Substitutions in a nanobody designed against a Listeria booriae ArsD family protein

The starting design is a 122-residue nanobody that sits against a helical surface and a neighbouring loop of its target, an arsenic metallochaperone ArsD family protein from Listeria booriae. Every structure and binding effect described here is computed rather than measured. Residues are numbered sequentially along each chain, not by an antibody scheme.

Target sequence: MIKLTFFLDSRDSLKQSDEVELELFNSIFDKEFQESYLFVKEEQIVLDAFYLEDSLEPFLKNDEVIRLLKKDGSKALPITLQGEEIISTKKLPSVDDFSKIFDMGISVQYSDEG

Starting design: DVQLVESGGGLVQPGGSLRLSCAASGRTGGIIFMGWFRQAPGKEREFIGAIFMKTGLTYYALSEKGRFTISRDNSKNTLYLQMNSLRPEDTAVYYCAALGDSSDDDELEHYWGQGTLVTVSS

Here is the predicted structure of the unmutated complex.
């Protein structure tokens, strides 16, 4: 089981993320991608995403997330945890971060152009 | 129904290259995933790499990163596997697989080709 938790500022700020990183983020939340991963790796993906614009309460439950918010304010976001470990701050995980998490080489290719 | 037919296998020398093709036919519009697997004699089936059809995102087993490349043609009905720097350990039957909607619309179906043999030997 792979468990990822995303602590995010707002949906508008998320849309301003790096294009490739945002595409990967959106892909892993796609149920069809998660089913493909289960087929290939026989492993479930469990995801949570919390937005500061919705509620502070999930953030308050994590001492390390709160520590980072006190230090940097909302500029600490996005914060991504794998299990209890912080793997990325101030931005979405990179392609290399996701590759390590999923134990796969990942690239964005538009194979429509053969 | 989706049918997958692999081609391009054969005998190749170590260090050589080979390009495999997988032609999909039938109800191909519902395919969400296409990929390559292989199985050497006496071993379990091994994932090589795949493409997520909605976005074109490709992903590979880390052991194969850098040597193998997956692509598809403009119709999106043919998947390719370009294999470079081949080694004797790459000898296997190579299978194309797809994950797609069934005729029932609510269930995903697994589709497999018959396989194509790749032999890497001097």
């Amino acid at each position: 089981m792979i468990k990822l938790t995303f602590f995010l500022d707002s949906r508008d700020s998320l849309k301003q993320s790096d294009e490739v990183e945002l595409e990967l983020f959106n892909s892993i939340f796609d149920k069809e991608f998660q089913e493909s991963y289960l087929f290939v790796k026989e492993e479930q993906i469990v995801l949570d995403a919390f937005y500061l614009e919705d509620s502070l309460e999930p953030f308050l439950k994590n001492d390390e997330v709160i520590r980072l918010l006190k230090k940097d304010g909302s500029k600490a976001l996005p914060i991504t945890l794998q299990g209890e470990e912080i793997i990325s701050t101030k931005k979405l995980p990179s392609v290399d971060d996701f590759s390590k998490i999923f134990d796969m080489g990942i690239s964005v290719q538009y194979s429509d152009e053969g | 129904d989706v049918q997958l037919v692999e081609s391009g296998g054969g005998l190749v020398q170590p260090g050589g290259s080979l390009r495999l093709s997988c032609a999909a036919s039938g109800r191909t519009g519902g395919i969400i995933f296409m990929g390559w697997f292989r199985q050497a004699p006496g071993k379990e089936r091994e994932f090589i790499g795949a493409i997520f059809m909605k976005t074109g995102l490709t992903y590979y087993a880390l052991s194969e990163k850098g040597r193998f490349t997956i692509s598809r043609d403009n119709s999106k009905n043919t998947l390719y596997l370009q294999m470079n720097s081949l080694r004797p350990e790459d000898t296997a039957v190579y299978y194309c697989a797809a994950l797609g909607d069934s005729s029932d619309d609510d269930e995903l179906e697994h589709y497999w080709g018959q396989g194509t043999l790749v032999t890497v030997s001097s």

The binder's CDR2 runs alongside the target loop, with Gly56, Thr58 and the adjoining framework residue Tyr60 making backbone hydrogen bonds to target Gln109, Ser107 and Gly105. Binder Ile32, Phe52 and Lys54 meet an acidic patch formed by target Asp30 and Glu32. Binder Phe33, Phe37, Phe47, His110 and Trp112 gather around the hydrophobic target residues Phe39 and Val40. Each variant is made from the best design so far and compared with it, and all substitutions are in the binder.

The predicted effect of Phe52 to Val on binding is positive. This CDR2 position still touches target Glu32 and Phe33, while binder Tyr59 gains a hydrogen bond to target Ser36, and binder Lys54 and Leu99 reach target Glu32 and Phe39, respectively. The smaller side chain may let its neighbours settle closer to the helix. Val52 is carried forward.

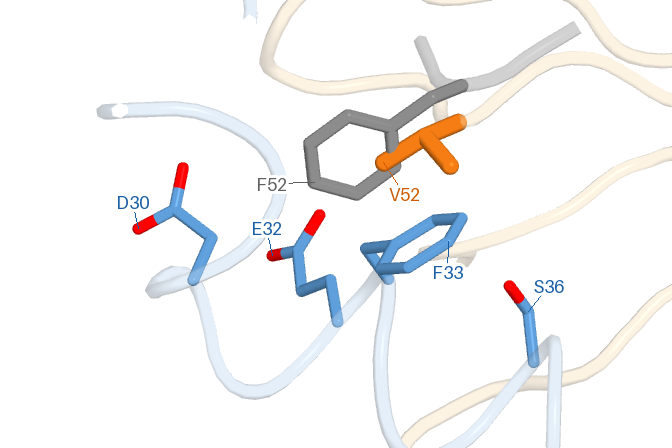
Phe52 to Val, with the old side chain in gray, the new one in orange, and target Asp30, Glu32, Phe33 and Ser36 in blue. Only one of the repeated predictions is pictured each time, with dashes for its possible hydrogen bonds; only those that persist from model to model count as bonds in the text.

Leu99 to Arg, in CDR3, amounts to a predicted setback. Leucine rests against target Phe39, whereas arginine only grazes it, and binder Phe33 loses touch with target Val40. A charged side chain probably makes a poorer cover for this hydrophobic patch. Leu99 stays.

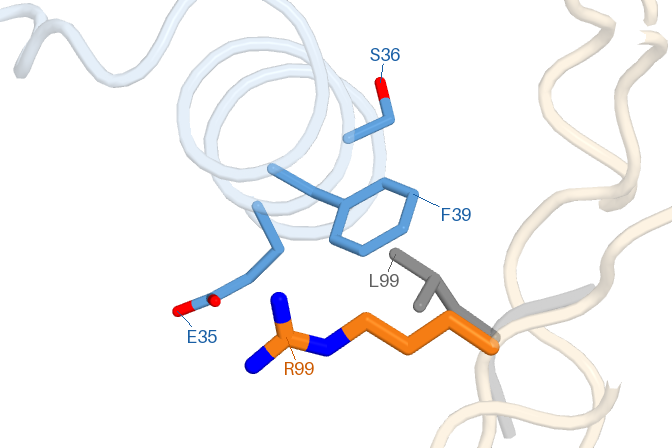
Leu99 to Arg beside target Glu35, Ser36 and Phe39.

Once Thr58 to Gln is introduced, the nanobody is predicted to bind more tightly. The backbone pairing with target Ser107 persists, although a further hydrogen bond to that residue's backbone disappears. Binder Tyr60 now lies against target Gly105, and binder Ala97 against target Phe39, so the benefit may come from a small shift in seating. Gln58 joins Val52 in the best design so far.

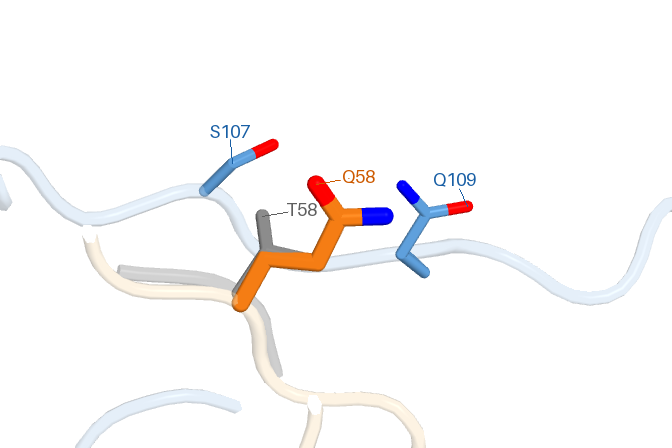
Thr58 to Gln with target Ser107 and Gln109.

If Ile32 to Asn, Val52 to Trp, Tyr59 to His and Ala97 to Trp are made together, predicted binding goes down sharply. Asn32, in CDR1, adds a hydrogen bond to target Glu32, but Trp52 leaves target Glu32 and Phe33 for Ser27 and Asp30. His59 keeps only the contact with target Met104, and Trp97, in CDR3, meets target Ser36 and Phe39 as binder Phe33 loses Phe39 and Val40. The tryptophans may crowd the interface, but no single substitution can be blamed, and none is kept.

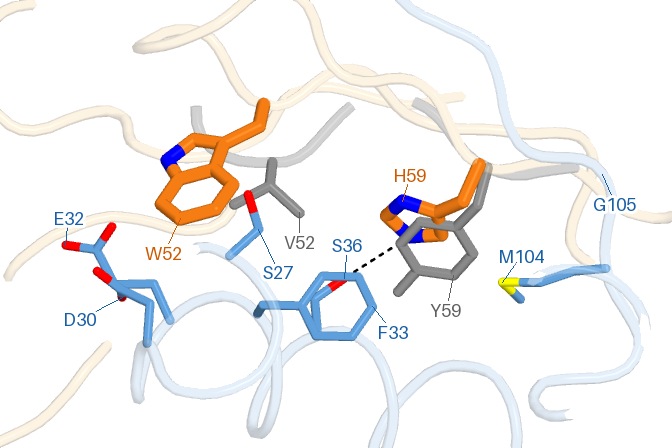
Tyr59 to His and Val52 to Trp amid target Ser27, Asp30, Glu32, Phe33, Ser36 and Met104.

For the Asp105 to Thr variant, the computed affinity holds steady. Neither side chain at this CDR3 position makes lasting contact with the target, which probably explains why removing the charge matters little. Asp105 is retained.

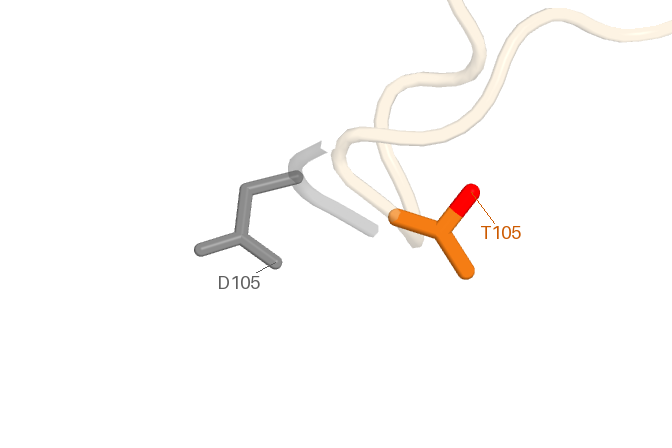
Asp105 to Thr, with no target residue near enough to draw.

The modelled effect of Gln58 to His on binding is negative. Histidine preserves the backbone bond to target Ser107 and adds contact with target Gln109, while binder Tyr59 loses its hydrogen bond to the backbone of target Tyr37. These small differences do not clearly explain the decline. Gln58 stays.

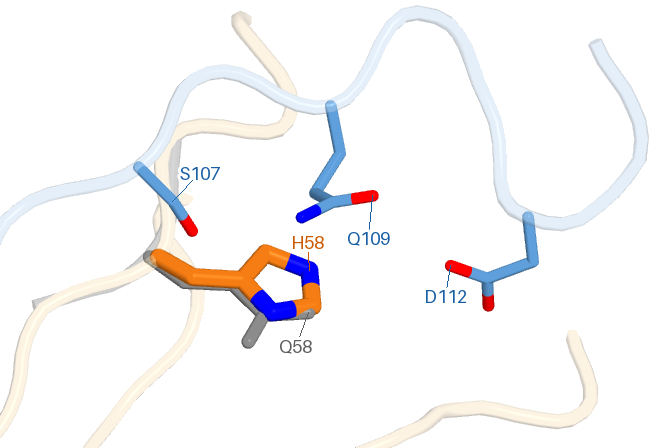
Gln58 to His near target Ser107, Gln109 and Asp112.

Tyr59 to Ala comes out as a neutral change in predicted binding. The CDR2 tyrosine touches target Phe33, Tyr37, Val40 and Met104 and hydrogen bonds to Ser36 and Tyr37, whereas alanine reaches only Met104. Binder Leu57 gains contact with target Ile106, and binder Gln58 a hydrogen bond to target Gln109, which may compensate. A residue rich in contacts is thus not necessarily indispensable. With no gain from the change, Tyr59 is retained.

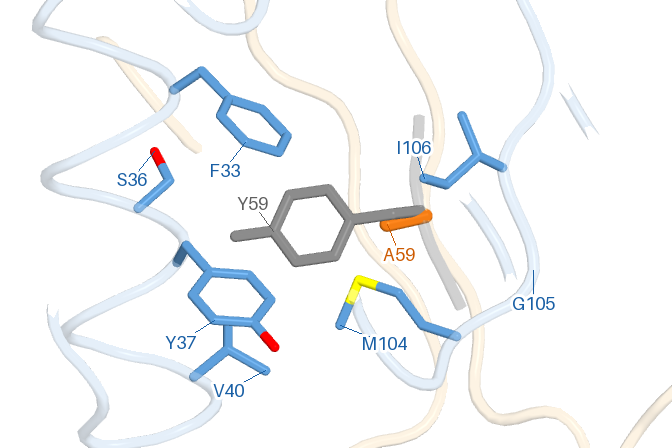
Tyr59 to Ala among target Phe33, Ser36, Tyr37, Val40 and Met104.

Once Thr55 to Lys is introduced in CDR2, the nanobody becomes a weaker binder in the prediction. A simple contact with target Asp30 turns into a salt bridge, but binder Val52 loses target Glu32 and Phe33, and binder Phe47 loses target Met104. The new charge pair apparently does not repay the disturbed packing, and Thr55 stays.

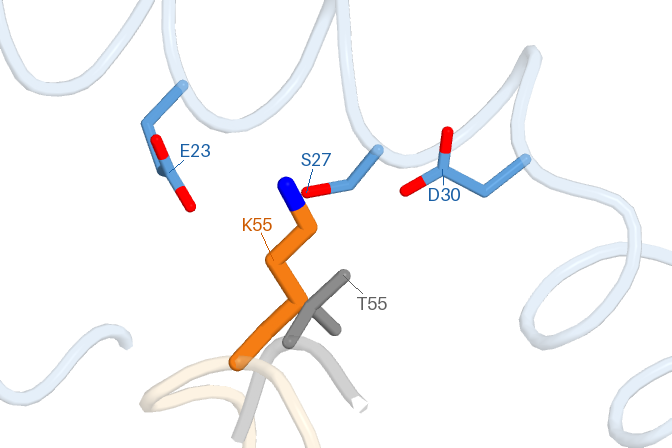
Thr55 to Lys facing target Glu23, Ser27 and Asp30.

If Thr55 to Asn, Leu57 to Met, Gln58 to Thr and Ala97 to Leu are combined, computed binding goes down. Asn55 trades contact with target Asp30 for a hydrogen bond to Ser27, Met57 lies against target Phe33 and Ile106, and Thr58 adds a hydrogen bond to target Ser107. Leu97 touches target Phe39, but binder Phe33 and Phe37 no longer do. That loss may contribute, as may reversing the earlier gain at position 58. The set is dropped.

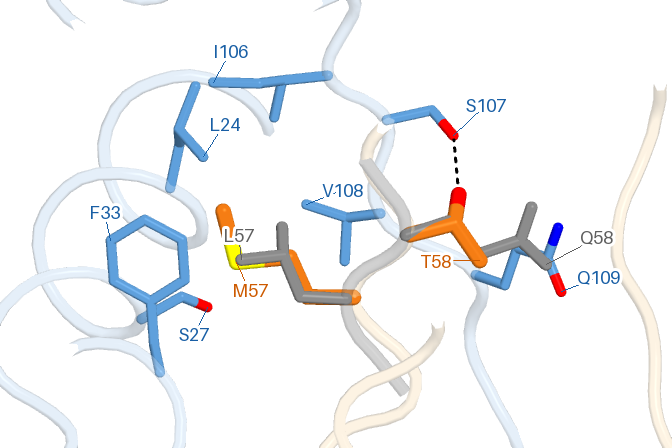
Leu57 to Met and Gln58 to Thr with target Ser27, Phe33, Ile106, Ser107 and Gln109.

For the Thr55 to Val variant, the predicted affinity declines. Valine, which has a methyl in place of threonine's hydroxyl, touches target Ser27 as well as Asp30. Binder Val52 loses target Phe33, and binder Tyr59 loses its bonds to the backbone of target Ser36 and Tyr37. Threonine's particular combination of shape and polarity may suit this polar spot, and it is kept.

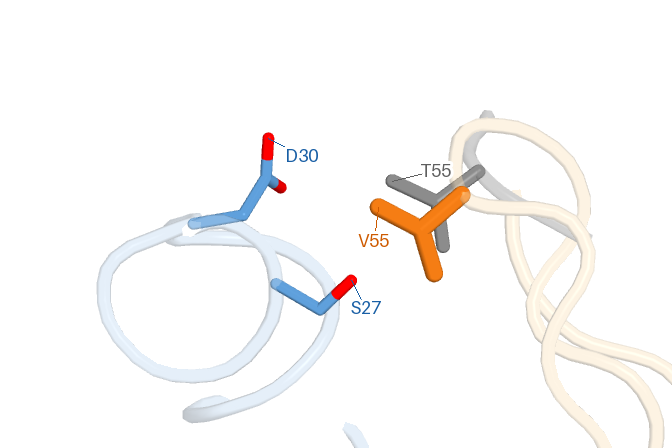
Thr55 to Val next to target Ser27 and Asp30.

The joint effect of Phe33 to Ser, Lys54 to Arg, Gln58 to Ile and Asp101 to Arg on predicted binding is positive. Ser33, in CDR1, gives up target Phe39 and Val40 but hydrogen bonds to Ser36. Arg54 forms salt bridges with both target Asp30 and Glu32, where lysine bridges only to Asp30. Arg101, in CDR3, pairs with target Glu35, where aspartate has no stable partner, and Ile58 keeps the backbone bond to target Ser107. Better charge matching with the acidic surface is a plausible reason, although no substitution is tested alone. All four are carried forward.

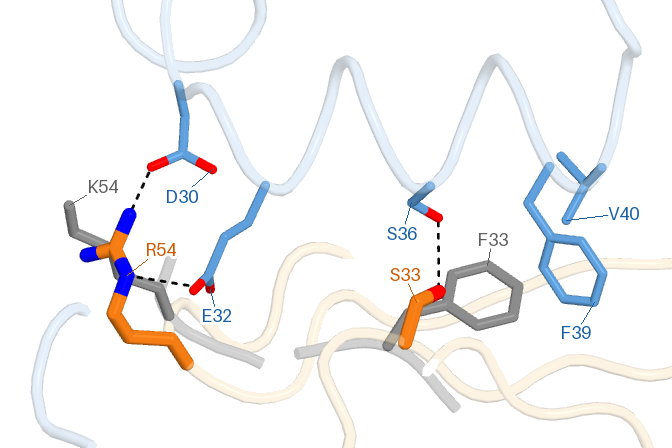
Lys54 to Arg and Phe33 to Ser with target Asp30, Glu32, Ser36, Phe39 and Val40.

Met53 to Leu is predicted to be a neutral change. Although this CDR2 position lies between two interface residues, neither side chain engages the target consistently, so the exchange probably has little to act on. Met53 stays.

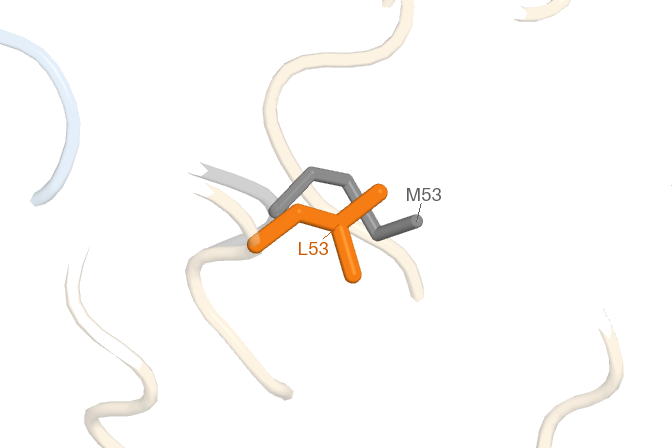
Met53 to Leu, with no target residue within drawing distance.

Once Ile32 to Lys, Ile58 to Ala, Tyr59 to Ser and Ala97 to Leu are introduced, the nanobody is expected to bind far more weakly. Lys32, Ala58 and Leu97 keep their predecessors' partners, target Glu32, Ser107 and Phe39, but Ser59 retains only target Met104. Binder Ser33 also parts from target Ser36, and binder Phe37 from target Val40. The hold on the helix appears to loosen, though this variant cannot show which substitution is responsible. None is kept.

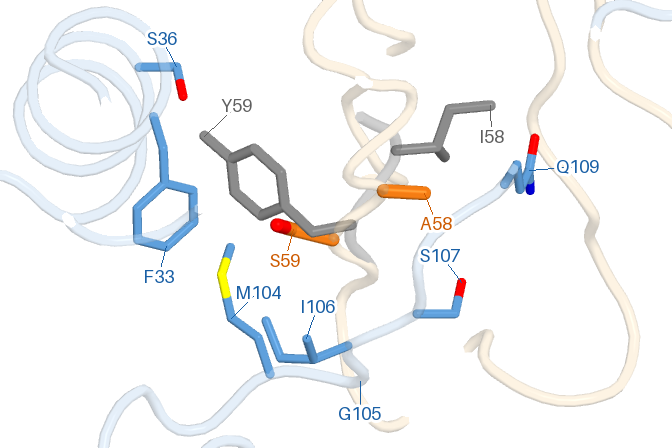
Tyr59 to Ser and Ile58 to Ala with target Phe33, Ser36, Met104, Ser107 and Gln109.

If Ile32 to Lys is made alone, modelled binding goes down steeply. Lysine forms a salt bridge with target Glu32, but binder Arg54 loses its own bridge to that residue, and binder Ser33 fits less closely against target Ser36. The lysine may compete with arginine while removing useful nonpolar bulk. This substitution is sufficient for a large loss and could account for much of the preceding result. Ile32 stays.

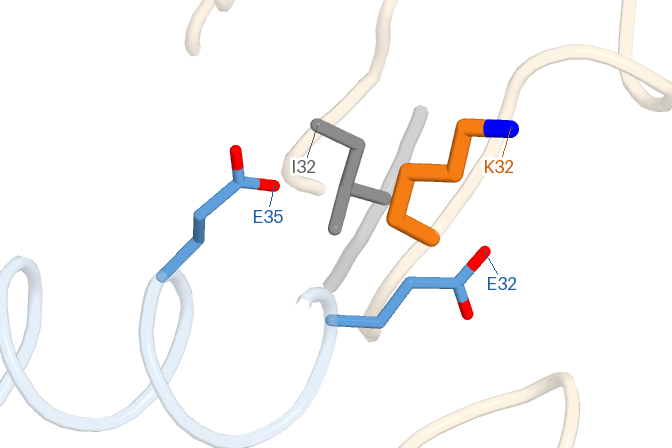
Ile32 to Lys beside target Glu32 and Glu35.

For the variant combining Gly56 to Ser, Leu57 to Arg, Tyr59 to Leu and Arg101 to Lys, the predicted affinity is about unchanged. Ser56 makes a backbone bond with target Gln109, and Arg57 stays against target Ser27 and Phe33 while adding a hydrogen bond to Ser27 and a salt bridge to Glu23. Leu59 keeps much of tyrosine's packing without its hydrogen bonds, and Lys101 loses the bridge to target Glu35. Gains and losses may cancel, and the set is not adopted.

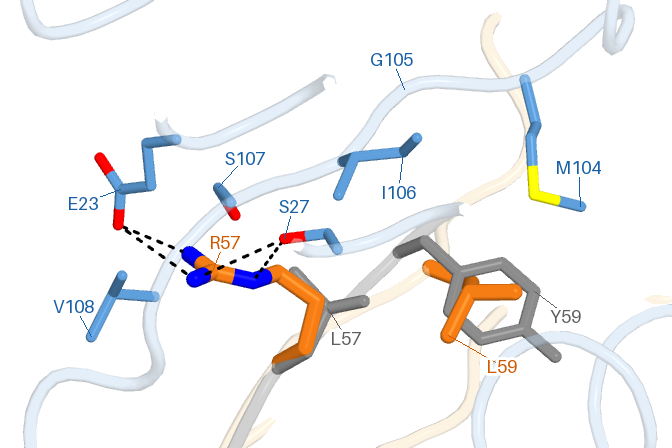
Tyr59 to Leu and Leu57 to Arg with target Glu23, Ser27, Met104 and Ile106.

The computed effect of Leu57 to Ile on binding is negative. Leucine spans target Ser27, Phe33 and Val108, whereas isoleucine touches only Ile106, and binder Tyr59 loses its packing against target Tyr37. Because the two side chains are isomers, shape is the likely cause, with branching next to the backbone fitting less well. Leu57 is retained.

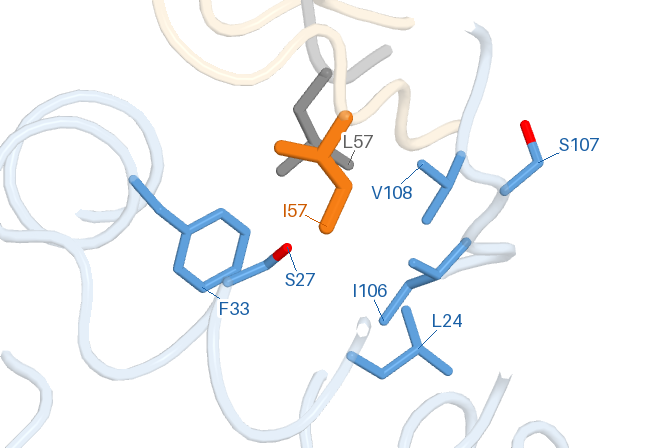
Leu57 to Ile among target Ser27, Phe33, Ile106 and Val108.

Thr55 to Ser, Leu57 to Ile, Ser102 to Leu and His110 to Ser together amount to a predicted setback. Ser55 meets target Ser27, and Ile57 here reaches target Leu24, Ser27, Phe33 and Ile106. In CDR3, Leu102 finds no lasting partner and Ser110 still touches target Phe39. Binder Ser33, Phe37 and Tyr59 lose packing against target Ser36, Val40 and Tyr37, respectively. Ile57, unfavorable alone, may contribute despite its wider reach. The set is discarded.

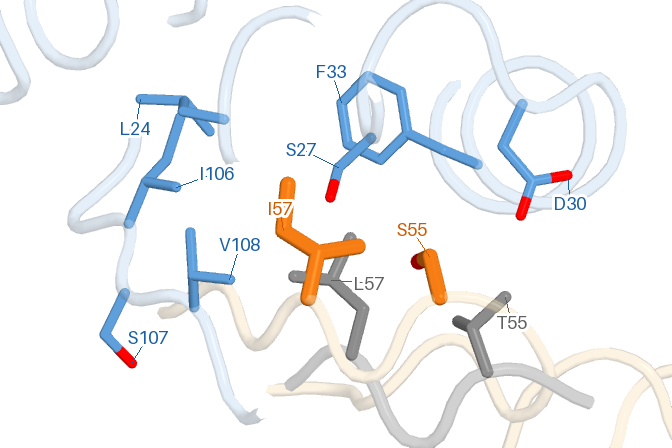
Leu57 to Ile and Thr55 to Ser with target Leu24, Ser27, Asp30, Phe33 and Ile106.

Once Gly56 to His is introduced, the nanobody becomes a weaker binder in the model. Glycine lies just within reach of target Ser111, and histidine only brushes target Ser107, Val108 and Gln109. Contacts elsewhere shift, with binder Phe37 moving from target Val40 to Phe39. The ring may disturb this part of CDR2 without gaining a firm contact in return. Gly56 stays.

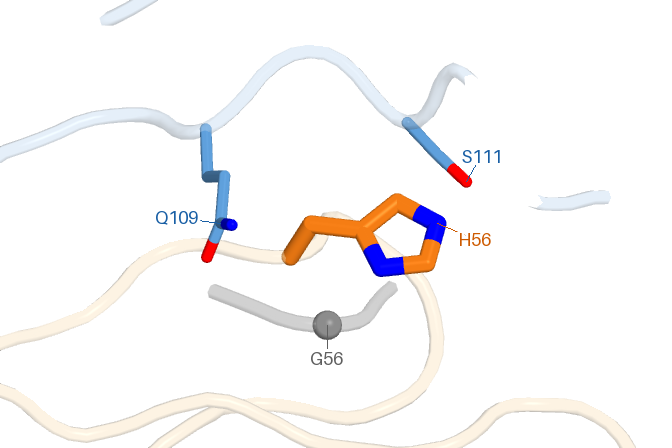
Gly56 to His near target Gln109 and Ser111.

If His110 is changed to Pro, predicted binding goes down. Proline still touches target Phe39, but binder Ala97 loses that contact, and binder Ser33 and Phe37 lose packing against target Ser36 and Val40. Proline restricts the backbone and lacks an amide hydrogen, so it may distort the base of CDR3. His110 is kept.

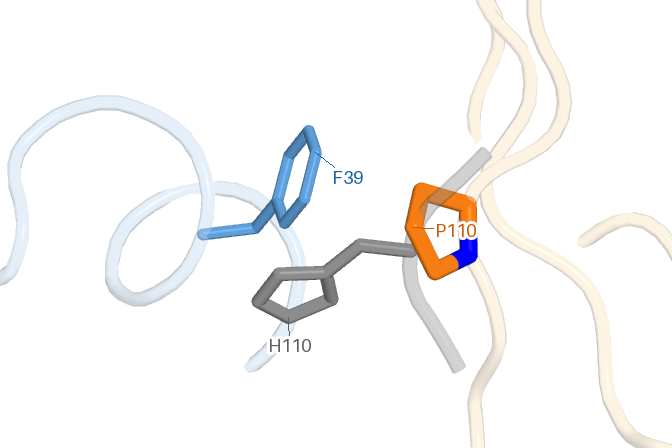
His110 to Pro beside target Phe39.

The best design overall carries Phe33 to Ser, Phe52 to Val, Lys54 to Arg, Thr58 to Ile (by way of Gln) and Asp101 to Arg. It is predicted to bind far better than the starting design, and its interface is modelled with moderate confidence.

Final design: DVQLVESGGGLVQPGGSLRLSCAASGRTGGIISMGWFRQAPGKEREFIGAIVMRTGLIYYALSEKGRFTISRDNSKNTLYLQMNSLRPEDTAVYYCAALGRSSDDDELEHYWGQGTLVTVSS

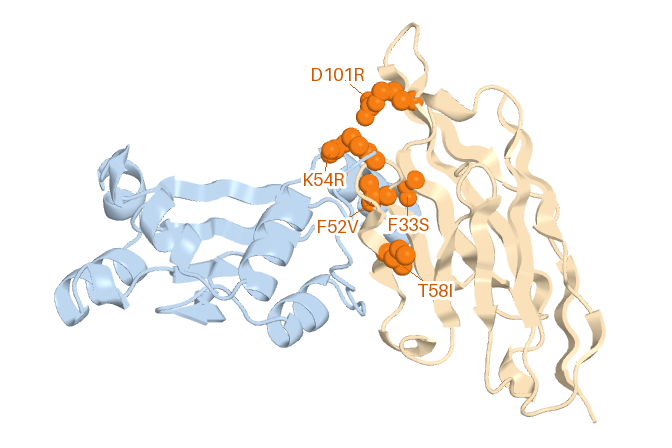
The whole final complex, with the target in pale blue, the binder in pale orange and the side chains that differ from the start as orange spheres.

The predictions favor a binder that serves three parts of this target. At the acidic patch of target Asp30, Glu32 and Glu35, they favor binder Arg54 and Arg101, with Ser33 bonding to nearby target Ser36, although these are supported only as a group that also includes Ile58. Beside target Glu32 they favor moderately sized aliphatic side chains, binder Ile32 and Val52. Over target Phe39 and Val40 they favor a largely nonpolar cover from binder Phe37, Phe47, Ala97, Leu99, His110 and Trp112. Along the target loop they favor backbone pairing from binder positions 58 and 60 to target Ser107 and Gly105, with Thr55, a small residue at 56, and Leu57 reaching across to target Phe33. Binder Tyr59 fills the space between helix and loop, yet alanine does about as well in the design where it is tried.

The predictions disfavor replacing binder Ile32 most strongly, since every variant that does so fares far worse. They also weigh against lysine or valine at 55, histidine at 56 or 58, isoleucine at 57, arginine at 99 and proline at 110. Larger residues at 97 appear only in unfavorable combinations. Positive charge is not favored everywhere on this acidic surface, because the salt bridges made by lysine at 32 and 55 both come with lost contacts nearby and weaker predicted binding.